# Mutating a minibinder against a bacterial CENP-V/GFA domain-containing protein

The target is a bacterial CENP-V/GFA domain-containing protein: MSRTLSSPQHAACECGACRFEVGAAPAARFICHCKICQVFTGRPFSDVTIVRAKSVSTKSDENIAFKKYRLPPNIRRGLCKRCGKPAIELGGFGPLRIAFIPTPNFAQTELLPSVALHMFYDRRCADATDTLPKYSGYLPSQLAFSRLLMEIL

The starting binder is: MEPKTETDRKVYRLYEYLKEEAAKRSPDDEIIRDAEELYEVLLDEFDWVDELGPGARGKMIAALAIAFGVSAERILKVLNQ

Folding the sequences together gives this model.
Amino acid sequence: MSRTLSSPQHAACECGACRFEVGAAPAARFICHCKICQVFTGRPFSDVTIVRAKSVSTKSDENIAFKKYRLPPNIRRGLCKRCGKPAIELGGFGPLRIAFIPTPNFAQTELLPSVALHMFYDRRCADATDTLPKYSGYLPSQLAFSRLLMEIL
Amino acid sequence: MEPKTETDRKVYRLYEYLKEEAAKRSPDDEIIRDAEELYEVLLDEFDWVDELGPGARGKMIAALAIAFGVSAERILKVLNQ
Repeated sequence: MSRTLSSPQHAACECGACRFEVGAAPAARFICHCKICQVFTGRPFSDVTIVRAKSVSTKSDENIAFKKYRLPPNIRRGLCKRCGKPAIELGGFGPLRIAFIPTPNFAQTELLPSVALHMFYDRRCADATDTLPKYSGYLPSQLAFSRLLMEIL
Repeated sequence: MEPKTETDRKVYRLYEYLKEEAAKRSPDDEIIRDAEELYEVLLDEFDWVDELGPGARGKMIAALAIAFGVSAERILKVLNQ
């Protein structure tokens, strides 16, 4: 279960045009090596922190361009319209909506959870140096991800 | 793989459904070599979650729906068909 913070954490895209306040402690963090994440981030992998979408507030949603990268889509991925860098990703439905915030977008990354696992590791650009669980392929990765989601729902 | 109980049969139907949906979403992915292992993982999760008490299964169904990009209603229908 996510816990309420006494002060919100802040996140922003690289240029600052997309800004977010996160009112619940981020409960989970993971690394995704899939090709979509590589394209979306322009990096070898994505490092994202997961929160319930209801805990995220913004007055800058007009600065976010959402794109669907997969059919059928399961995640809407938001880039900043000004700098073109990752801002936020959204998944889920209704009251069960979740947000994925690039971990580097948080103002105080030292307050975030440690990385729990790697997804789509078969698509990696380079071997990781950690001993964390690593899942390859869509089905094992999404099953592992669903267990991670149990921590925040 | 021969499901032994009604619960095992429900979980097997869900596993088959999720496998089909995964193929639609990532057709380039390699075929999972250890399909029976992944079914057993899902079985263990249902057993563990059922021991946690009321509402935990609902959370797991929601988590699966979110992860796979399918509706929770479809998951429930598959489990209860």

All structures and effects here come from computation, not from laboratory measurement.

## Phe in place of Leu18, Leu in place of Lys19

The first variant puts phenylalanine in place of Leu18 and leucine in place of Lys19, in the binder's helix 1. Lys19 rests against target Leu139, which Leu18 only grazes. Computed binding goes down sharply, and no reliable bound arrangement emerges. The larger ring may disturb helix packing, but either mutation could be responsible.

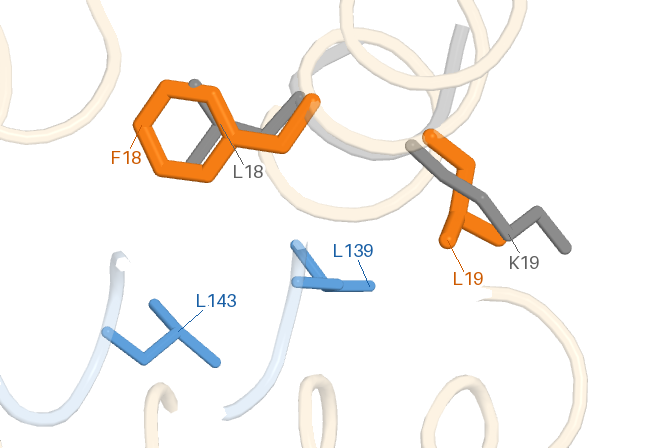
Phe18 and Leu19 overlaid on the parent's pose near target Leu139 and Leu143, with old side chains gray, new ones orange and target residues blue. Throughout, dashed lines are the polar contacts of just the one model drawn; the description keeps to bonds found in a majority of the models.

## Thr in place of Leu42, Ser in place of Ala62

Threonine goes in place of Leu42 in helix 2, and serine in place of Ala62 in helix 3. Leu42 brushes target Leu143, while Ala62 brushes target Leu96 and Leu153. Computed binding falls steeply, leaving no dependable model of the complex. Both mutations bring hydroxyl groups near leucines, where they probably lack hydrogen-bond partners.

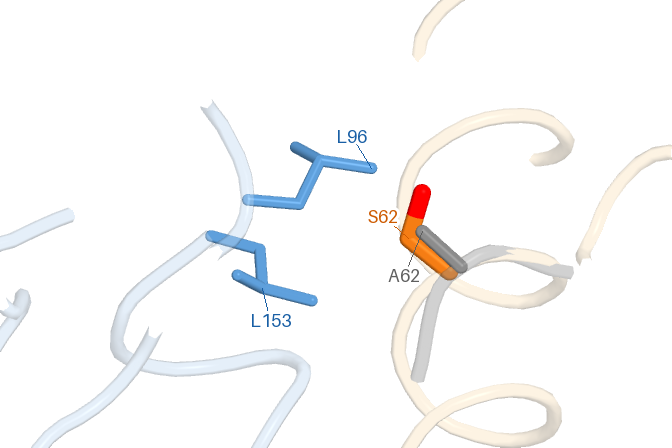
Serine in place of Ala62, overlaid on the parent's pose beside target Leu96 and Leu153.

## Val in place of Ile32, Glu in place of Asp44, Tyr in place of Trp48

This variant has valine in place of loop residue Ile32, plus glutamate in place of Asp44 and tyrosine in place of Trp48 in helix 2. None of the original residues consistently touches the target. Computed binding goes far down, and the binder's placement becomes uncertain. The contacts do not explain this result.

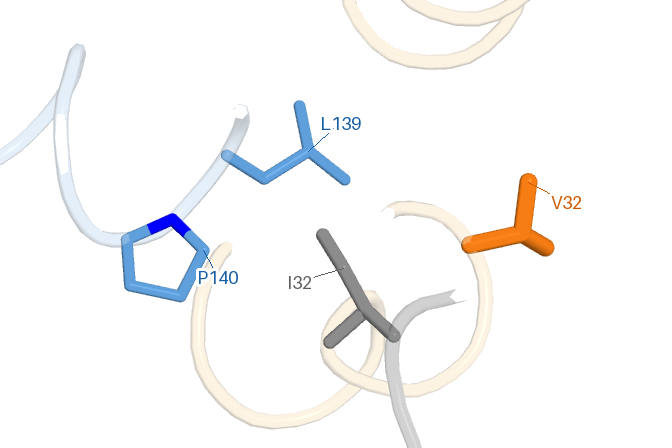
Valine in place of Ile32, with target Leu139 and Pro140.

## Ile in place of Ala67

Isoleucine in place of Ala67 enlarges a helix 3 residue that sits against target Gln142, Phe145 and Ser146 and makes a backbone hydrogen bond to Gln142. The result is a large drop in computed binding, with no trustworthy pose. A branched side chain likely fits poorly where the helix lies so close to the target.

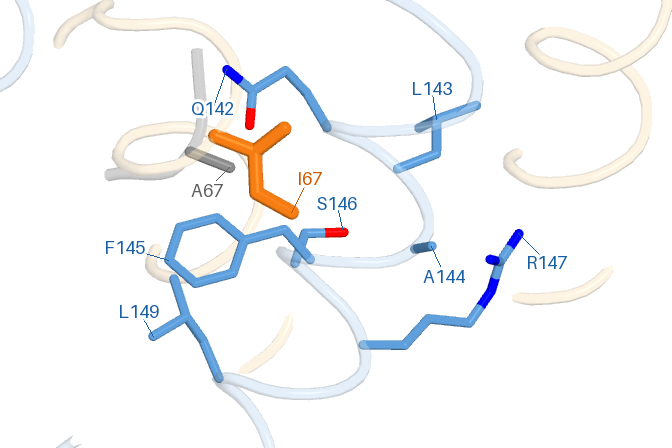
Isoleucine in place of Ala67, overlaid on the parent's pose near target Gln142, Phe145 and Ser146.

## Gly in place of Asp44

Glycine in place of Asp44 removes a helix 2 side chain that has no lasting target contact. Computed binding goes down. The glycine makes no steady contact either, and binder Lys19 loses its contact with target Leu139. Glycine tends to destabilize helices, so the cost may be indirect.

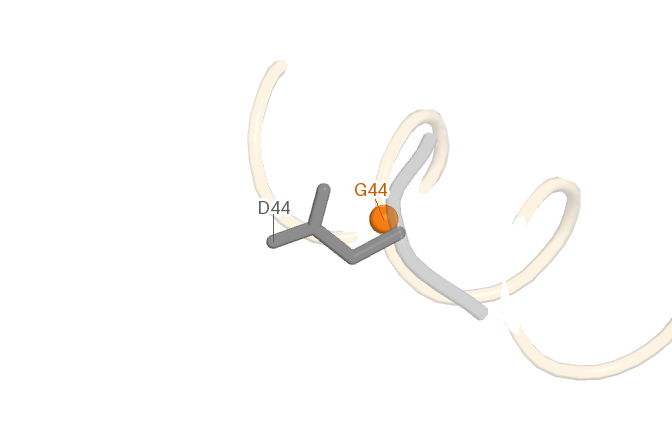
Glycine in place of Asp44, with no target residue near enough to draw.

## Ala in place of Arg25, Gln in place of Asp28, Val in place of Leu38

Here alanine stands in place of Arg25 (helix 1), glutamine in place of Asp28 (loop) and valine in place of Leu38 (helix 2). Arg25 touches target Arg70, Pro72 and Tyr138, with a backbone hydrogen bond to Arg70. Asp28 skims target Arg123, and Leu38 meets target Leu139, Pro140 and Leu143.

Computed binding goes up, and this variant becomes the parent. Ala25 keeps the Tyr138 contact, Val38 keeps Leu139 and Pro140, and Gln28 has no regular partner. Removing a positive charge beside target Arg70 may help, though the three effects cannot be separated.

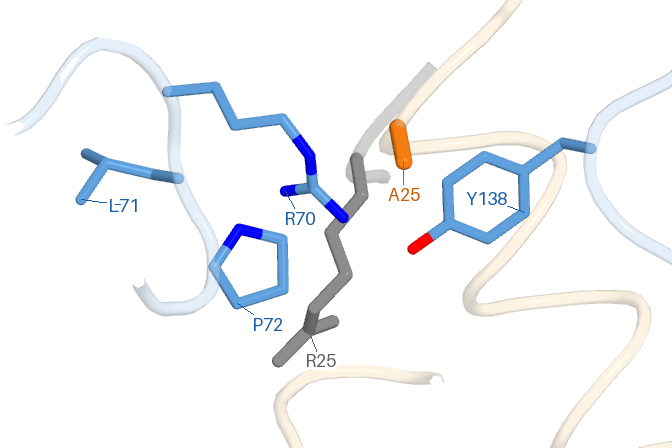
Alanine in place of Arg25, with target Arg70, Leu71, Pro72 and Tyr138.

## Trp in place of Tyr15, Pro in place of Ala22, Ser in place of Ala25

Helix 1 receives tryptophan in place of Tyr15, proline in place of Ala22 and serine in place of Ala25. Both alanines touch target Tyr138, and Ala22 also meets target Leu139, which Tyr15 hardly reaches. Computed binding drops heavily, and no convincing complex is predicted. Proline is a plausible culprit, since it lacks the amide hydrogen needed for helical hydrogen bonding.

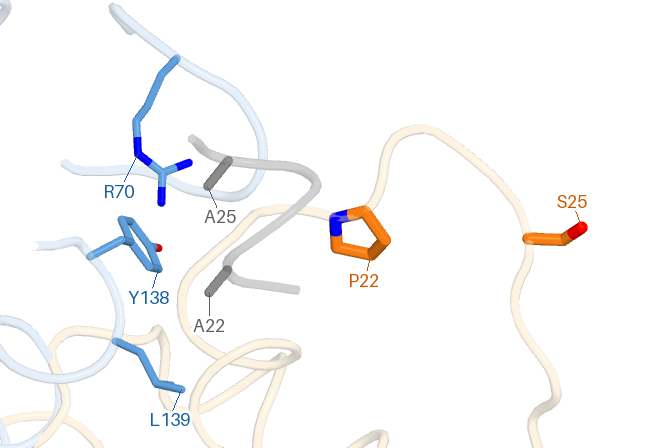
Binder Pro22 and Ser25 overlaid on the parent's pose near target Arg70, Tyr138 and Leu139.

## Ile in place of Ala22, Tyr in place of Ala25 and Trp48

Isoleucine in place of Ala22 and tyrosine in place of Ala25 add bulk at the same two contacts with target Tyr138. Tyrosine also goes in place of Trp48, which grazes target Met150. Computed binding goes down a long way.

Ile22 retains target Tyr138 and Leu139, but Tyr25 trades Tyr138 for target Leu71 and Pro72. Tyr48 has no stable contact, while binder Leu42 gains target Leu143. Crowding around Tyr138 is one possible cause.

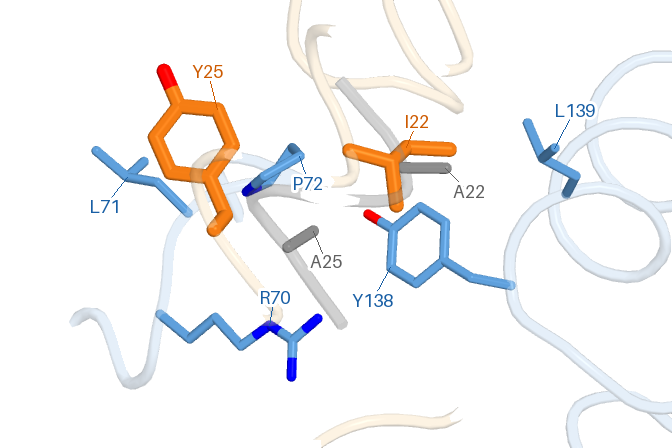
Isoleucine in place of Ala22 and tyrosine in place of Ala25, near target Leu71, Pro72, Tyr138 and Leu139.

## Trp in place of Lys59 and Met60, Phe in place of Ala65

Helix 3 takes tryptophan in place of both Lys59 and Met60, and phenylalanine in place of Ala65. Lys59 and Met60 lie against target Met150, and Lys59 also touches target Leu153 and hydrogen-bonds to its backbone. Ala65 just reaches target Phe93. Computed binding plunges, and the binder finds no reliable position. Three large aromatics probably overfill the space, and the lysine's bonding amino group is gone.

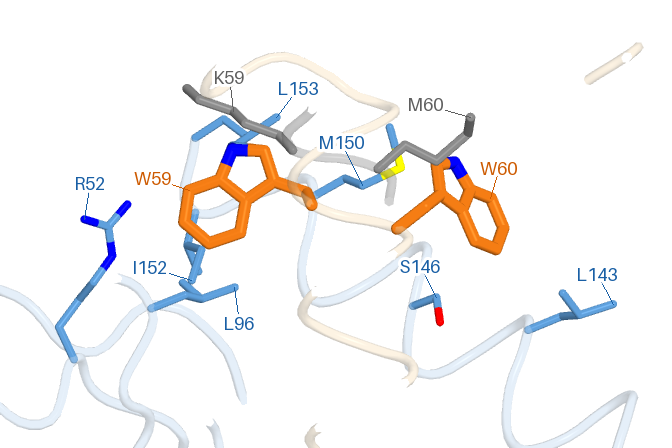
Tryptophan in place of Lys59 and Met60, near target Ser146, Met150 and Leu153.

## Asp in place of Glu21, Leu in place of Ala25, Ile in place of Phe68

The mutations are aspartate in place of Glu21, leucine in place of Ala25 and isoleucine in place of Phe68. In helix 1, Glu21 has no steady partner and Ala25 touches target Tyr138. In helix 3, Phe68 spans target Tyr138, Leu139 and Gln142. Computed binding goes down greatly, without a credible pose to inspect. Isoleucine may be unable to cover the ring's footprint, although the other mutations could contribute.

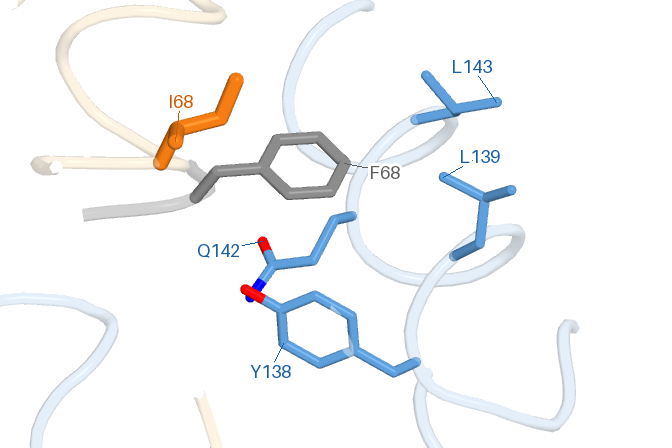
Isoleucine in place of Phe68, with target Tyr138, Leu139, Gln142 and Leu143.

## Tyr in place of Val41

Tyrosine in place of Val41 changes a helix 2 residue that only skims target Arg147. Computed binding rises, and the mutation is carried forward.

Tyr41 lies against target Leu143. Binder Leu42, Trp48 and Val49 pick up target Leu143, Arg147 and Met150 respectively, while binder Lys59 and Ala63 lose Met150. The gain belongs to this single mutation, probably because the ring bridges a gap and draws helix 2 into the interface.

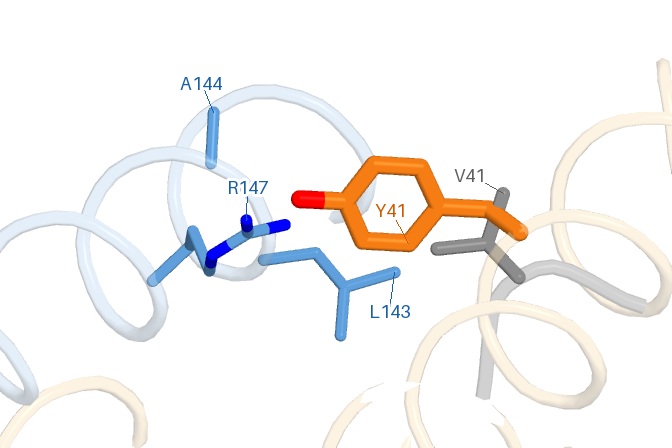
Tyrosine in place of Val41, with target Leu143, Ala144 and Arg147.

## Gly in place of Ala63, Asn in place of Phe68

Glycine in place of Ala63 and asparagine in place of Phe68 both alter helix 3. Ala63 contacts target Ser146 and Leu149, and Phe68 covers target Tyr138, Leu139, Gln142 and Leu143. Computed binding falls far below the parent's, and the bound arrangement is uncertain. Both mutations remove nonpolar surface that likely anchors this helix, and glycine may also loosen it.

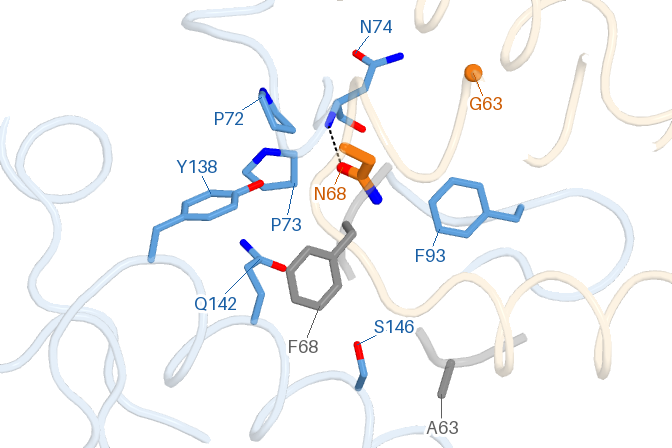
Glycine in place of Ala63 and asparagine in place of Phe68, near target Tyr138, Gln142 and Ser146.

## Pro in place of Ile32, Met in place of Glu45

Proline goes in place of Ile32 in the loop, and methionine in place of Glu45 in helix 2. In this parent, Ile32 touches target Leu139 and Glu45 forms a salt bridge with target Arg147. Computed binding goes up, so both mutations join the parent.

Met45 lies along Arg147, while Pro32 makes no persistent contact. Binder Ser26 gains a hydrogen bond to target Arg123, and binder Lys59 regains Met150, though Leu42 and Val49 lose their target contacts. Proline may stiffen the loop, and methionine may suit the hydrocarbon stretch of the arginine. Either could account for the gain.

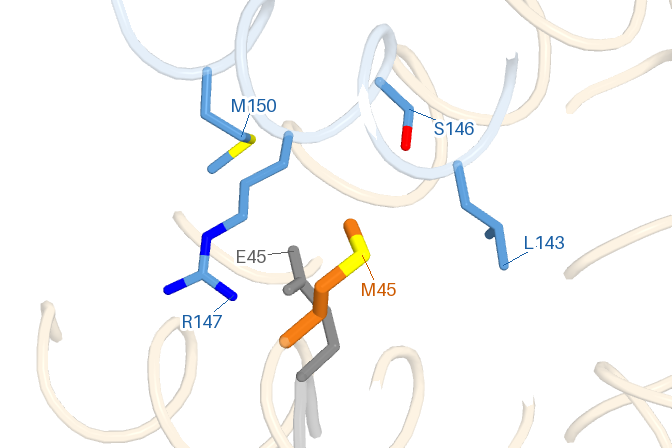
Methionine in place of Glu45, with target Leu143, Ser146, Arg147 and Met150.

## Val in place of Ala22 and Tyr41

This variant puts valine in place of both Ala22, which touches target Tyr138 and Leu139, and Tyr41, which now reaches target Tyr135, Leu143 and Ala144. Computed binding drops sharply.

Val22 keeps both partners, but Val41 holds only Leu143, which binder Met45 now also touches. Binder Ala25 loses Tyr138, and Ser26 loses its bond to target Arg123. Shorter reach at position 41 and crowding at position 22 may both matter.

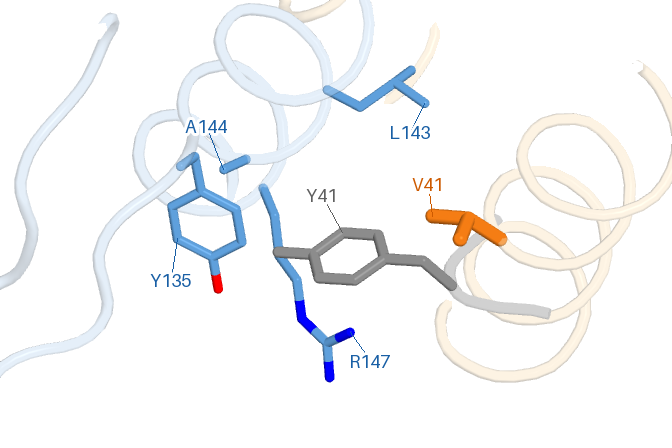
Valine in place of Tyr41, with target Tyr135, Leu143, Ala144 and Arg147.

## Ile in place of Ala67 in the current parent

Isoleucine goes in place of Ala67 again, where alanine still contacts target Gln142, Phe145 and Ser146. Computed binding goes down.

Ile67 keeps those neighbors and adds target Leu149, but the backbone hydrogen bond to Gln142 disappears. Binder Trp48 gains target Glu151, and binder Leu52 and Ala63 gain target Met150. The extra contacts apparently cannot make up for the close approach that alanine allows.

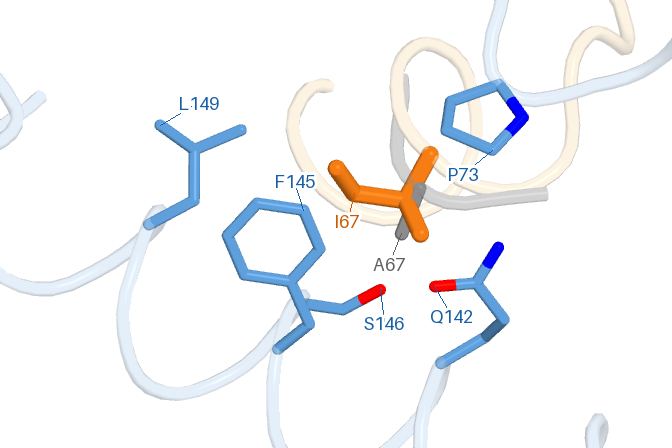
Isoleucine in place of Ala67, near target Gln142, Phe145, Ser146 and Leu149.

## Leu in place of Ala22

Leucine in place of Ala22 is the only mutation here, at the helix 1 contact with target Tyr138 and Leu139. Computed binding goes down by a wide margin.

Leu22 touches both residues, but binder Ala25 again loses Tyr138 and Ser26 again loses its bond to target Arg123. Bulk here probably pushes the end of the helix and its loop away, which also fits the declines in the variants carrying valine or isoleucine.

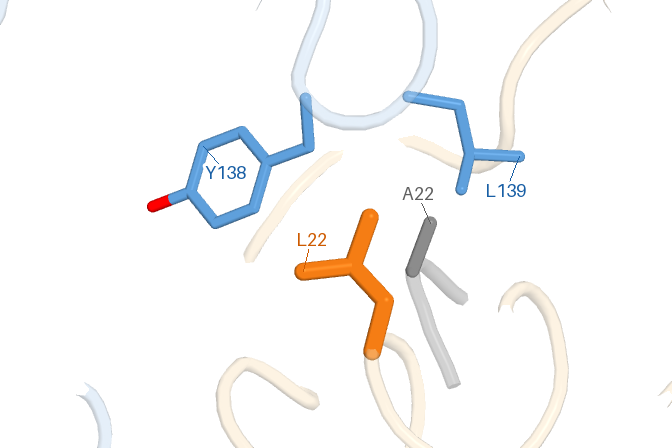
Leucine in place of Ala22, with target Tyr138 and Leu139.

## Gly in place of Asp44, Ala in place of Val49, Ile in place of Ala67

This variant combines glycine in place of Asp44, alanine in place of Val49 and isoleucine in place of Ala67. In helix 2, Asp44 has no regular partner and Val49 grazes target Met150. Ala67 sits against target Gln142, Phe145 and Ser146. Computed binding declines, and the parent stays.

Gly44 and Ala49 engage the target no more than their predecessors, and Ile67 again gains Leu149 while losing the Gln142 hydrogen bond. Binder Leu42 and Met45 gain target Leu143 and Ser146 respectively, and Lys59 loses target Met150. Gly44 and Ile67 each lower computed binding alone, so both may contribute.

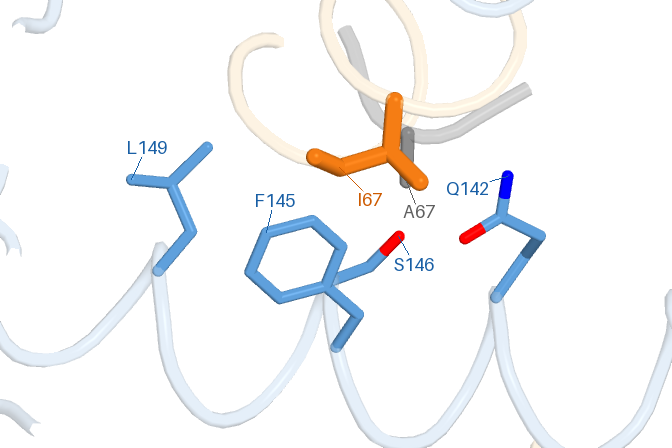
Isoleucine in place of Ala67, with target Gln142, Phe145, Ser146 and Leu149.

## The resulting design and what the predictions favor

The best design overall is: MEPKTETDRKVYRLYEYLKEEAAKASPQDEIPRDAEEVYEYLLDMFDWVDELGPGARGKMIAALAIAFGVSAERILKVLNQ

It carries Ala25, Gln28, Pro32, Val38, Tyr41 and Met45, and its computed binding is far above that of the starting binder, with a confidently predicted interface.

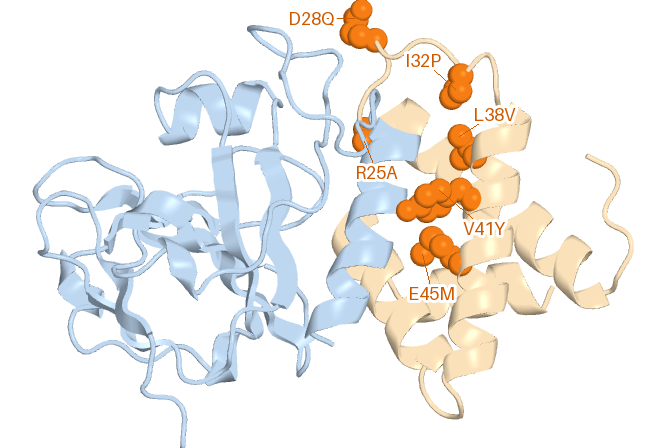
The whole final complex, with the target pale blue, the binder pale orange and side chains that differ from the start as orange spheres.

The predictions favor a largely nonpolar face fitted closely to the target helix running from Tyr138 to Met150. On binder helix 3, that means small residues at 63 and 67, with Ala67 preserving the hydrogen bond to target Gln142, and a broad aromatic at 68. Lys59 and Met60 cover target Met150, while Ile66 meets target Gly92, Phe93 and Leu149. Of these binder positions, only 67 is tested alone.

Near target Tyr138, the models prefer alanine at binder position 22 and, less certainly, at 25. The adjoining loop supplies polar contacts: Ser26 hydrogen-bonds to target Arg123, and Asp29 forms a salt bridge with that arginine and a hydrogen bond to the Tyr138 backbone.

Helix 2 is where longer side chains fit. Tyrosine at 41 has the clearest support, and Met45 and Trp48 lie against target Arg147. The predictions argue against bulk at 22 or 67 and glycine at 44. On the weaker evidence of combined mutations, they also disfavor proline within helix 1, hydroxyl groups at 42 and 62, several added aromatics on helix 3, and giving up the ring of Phe68.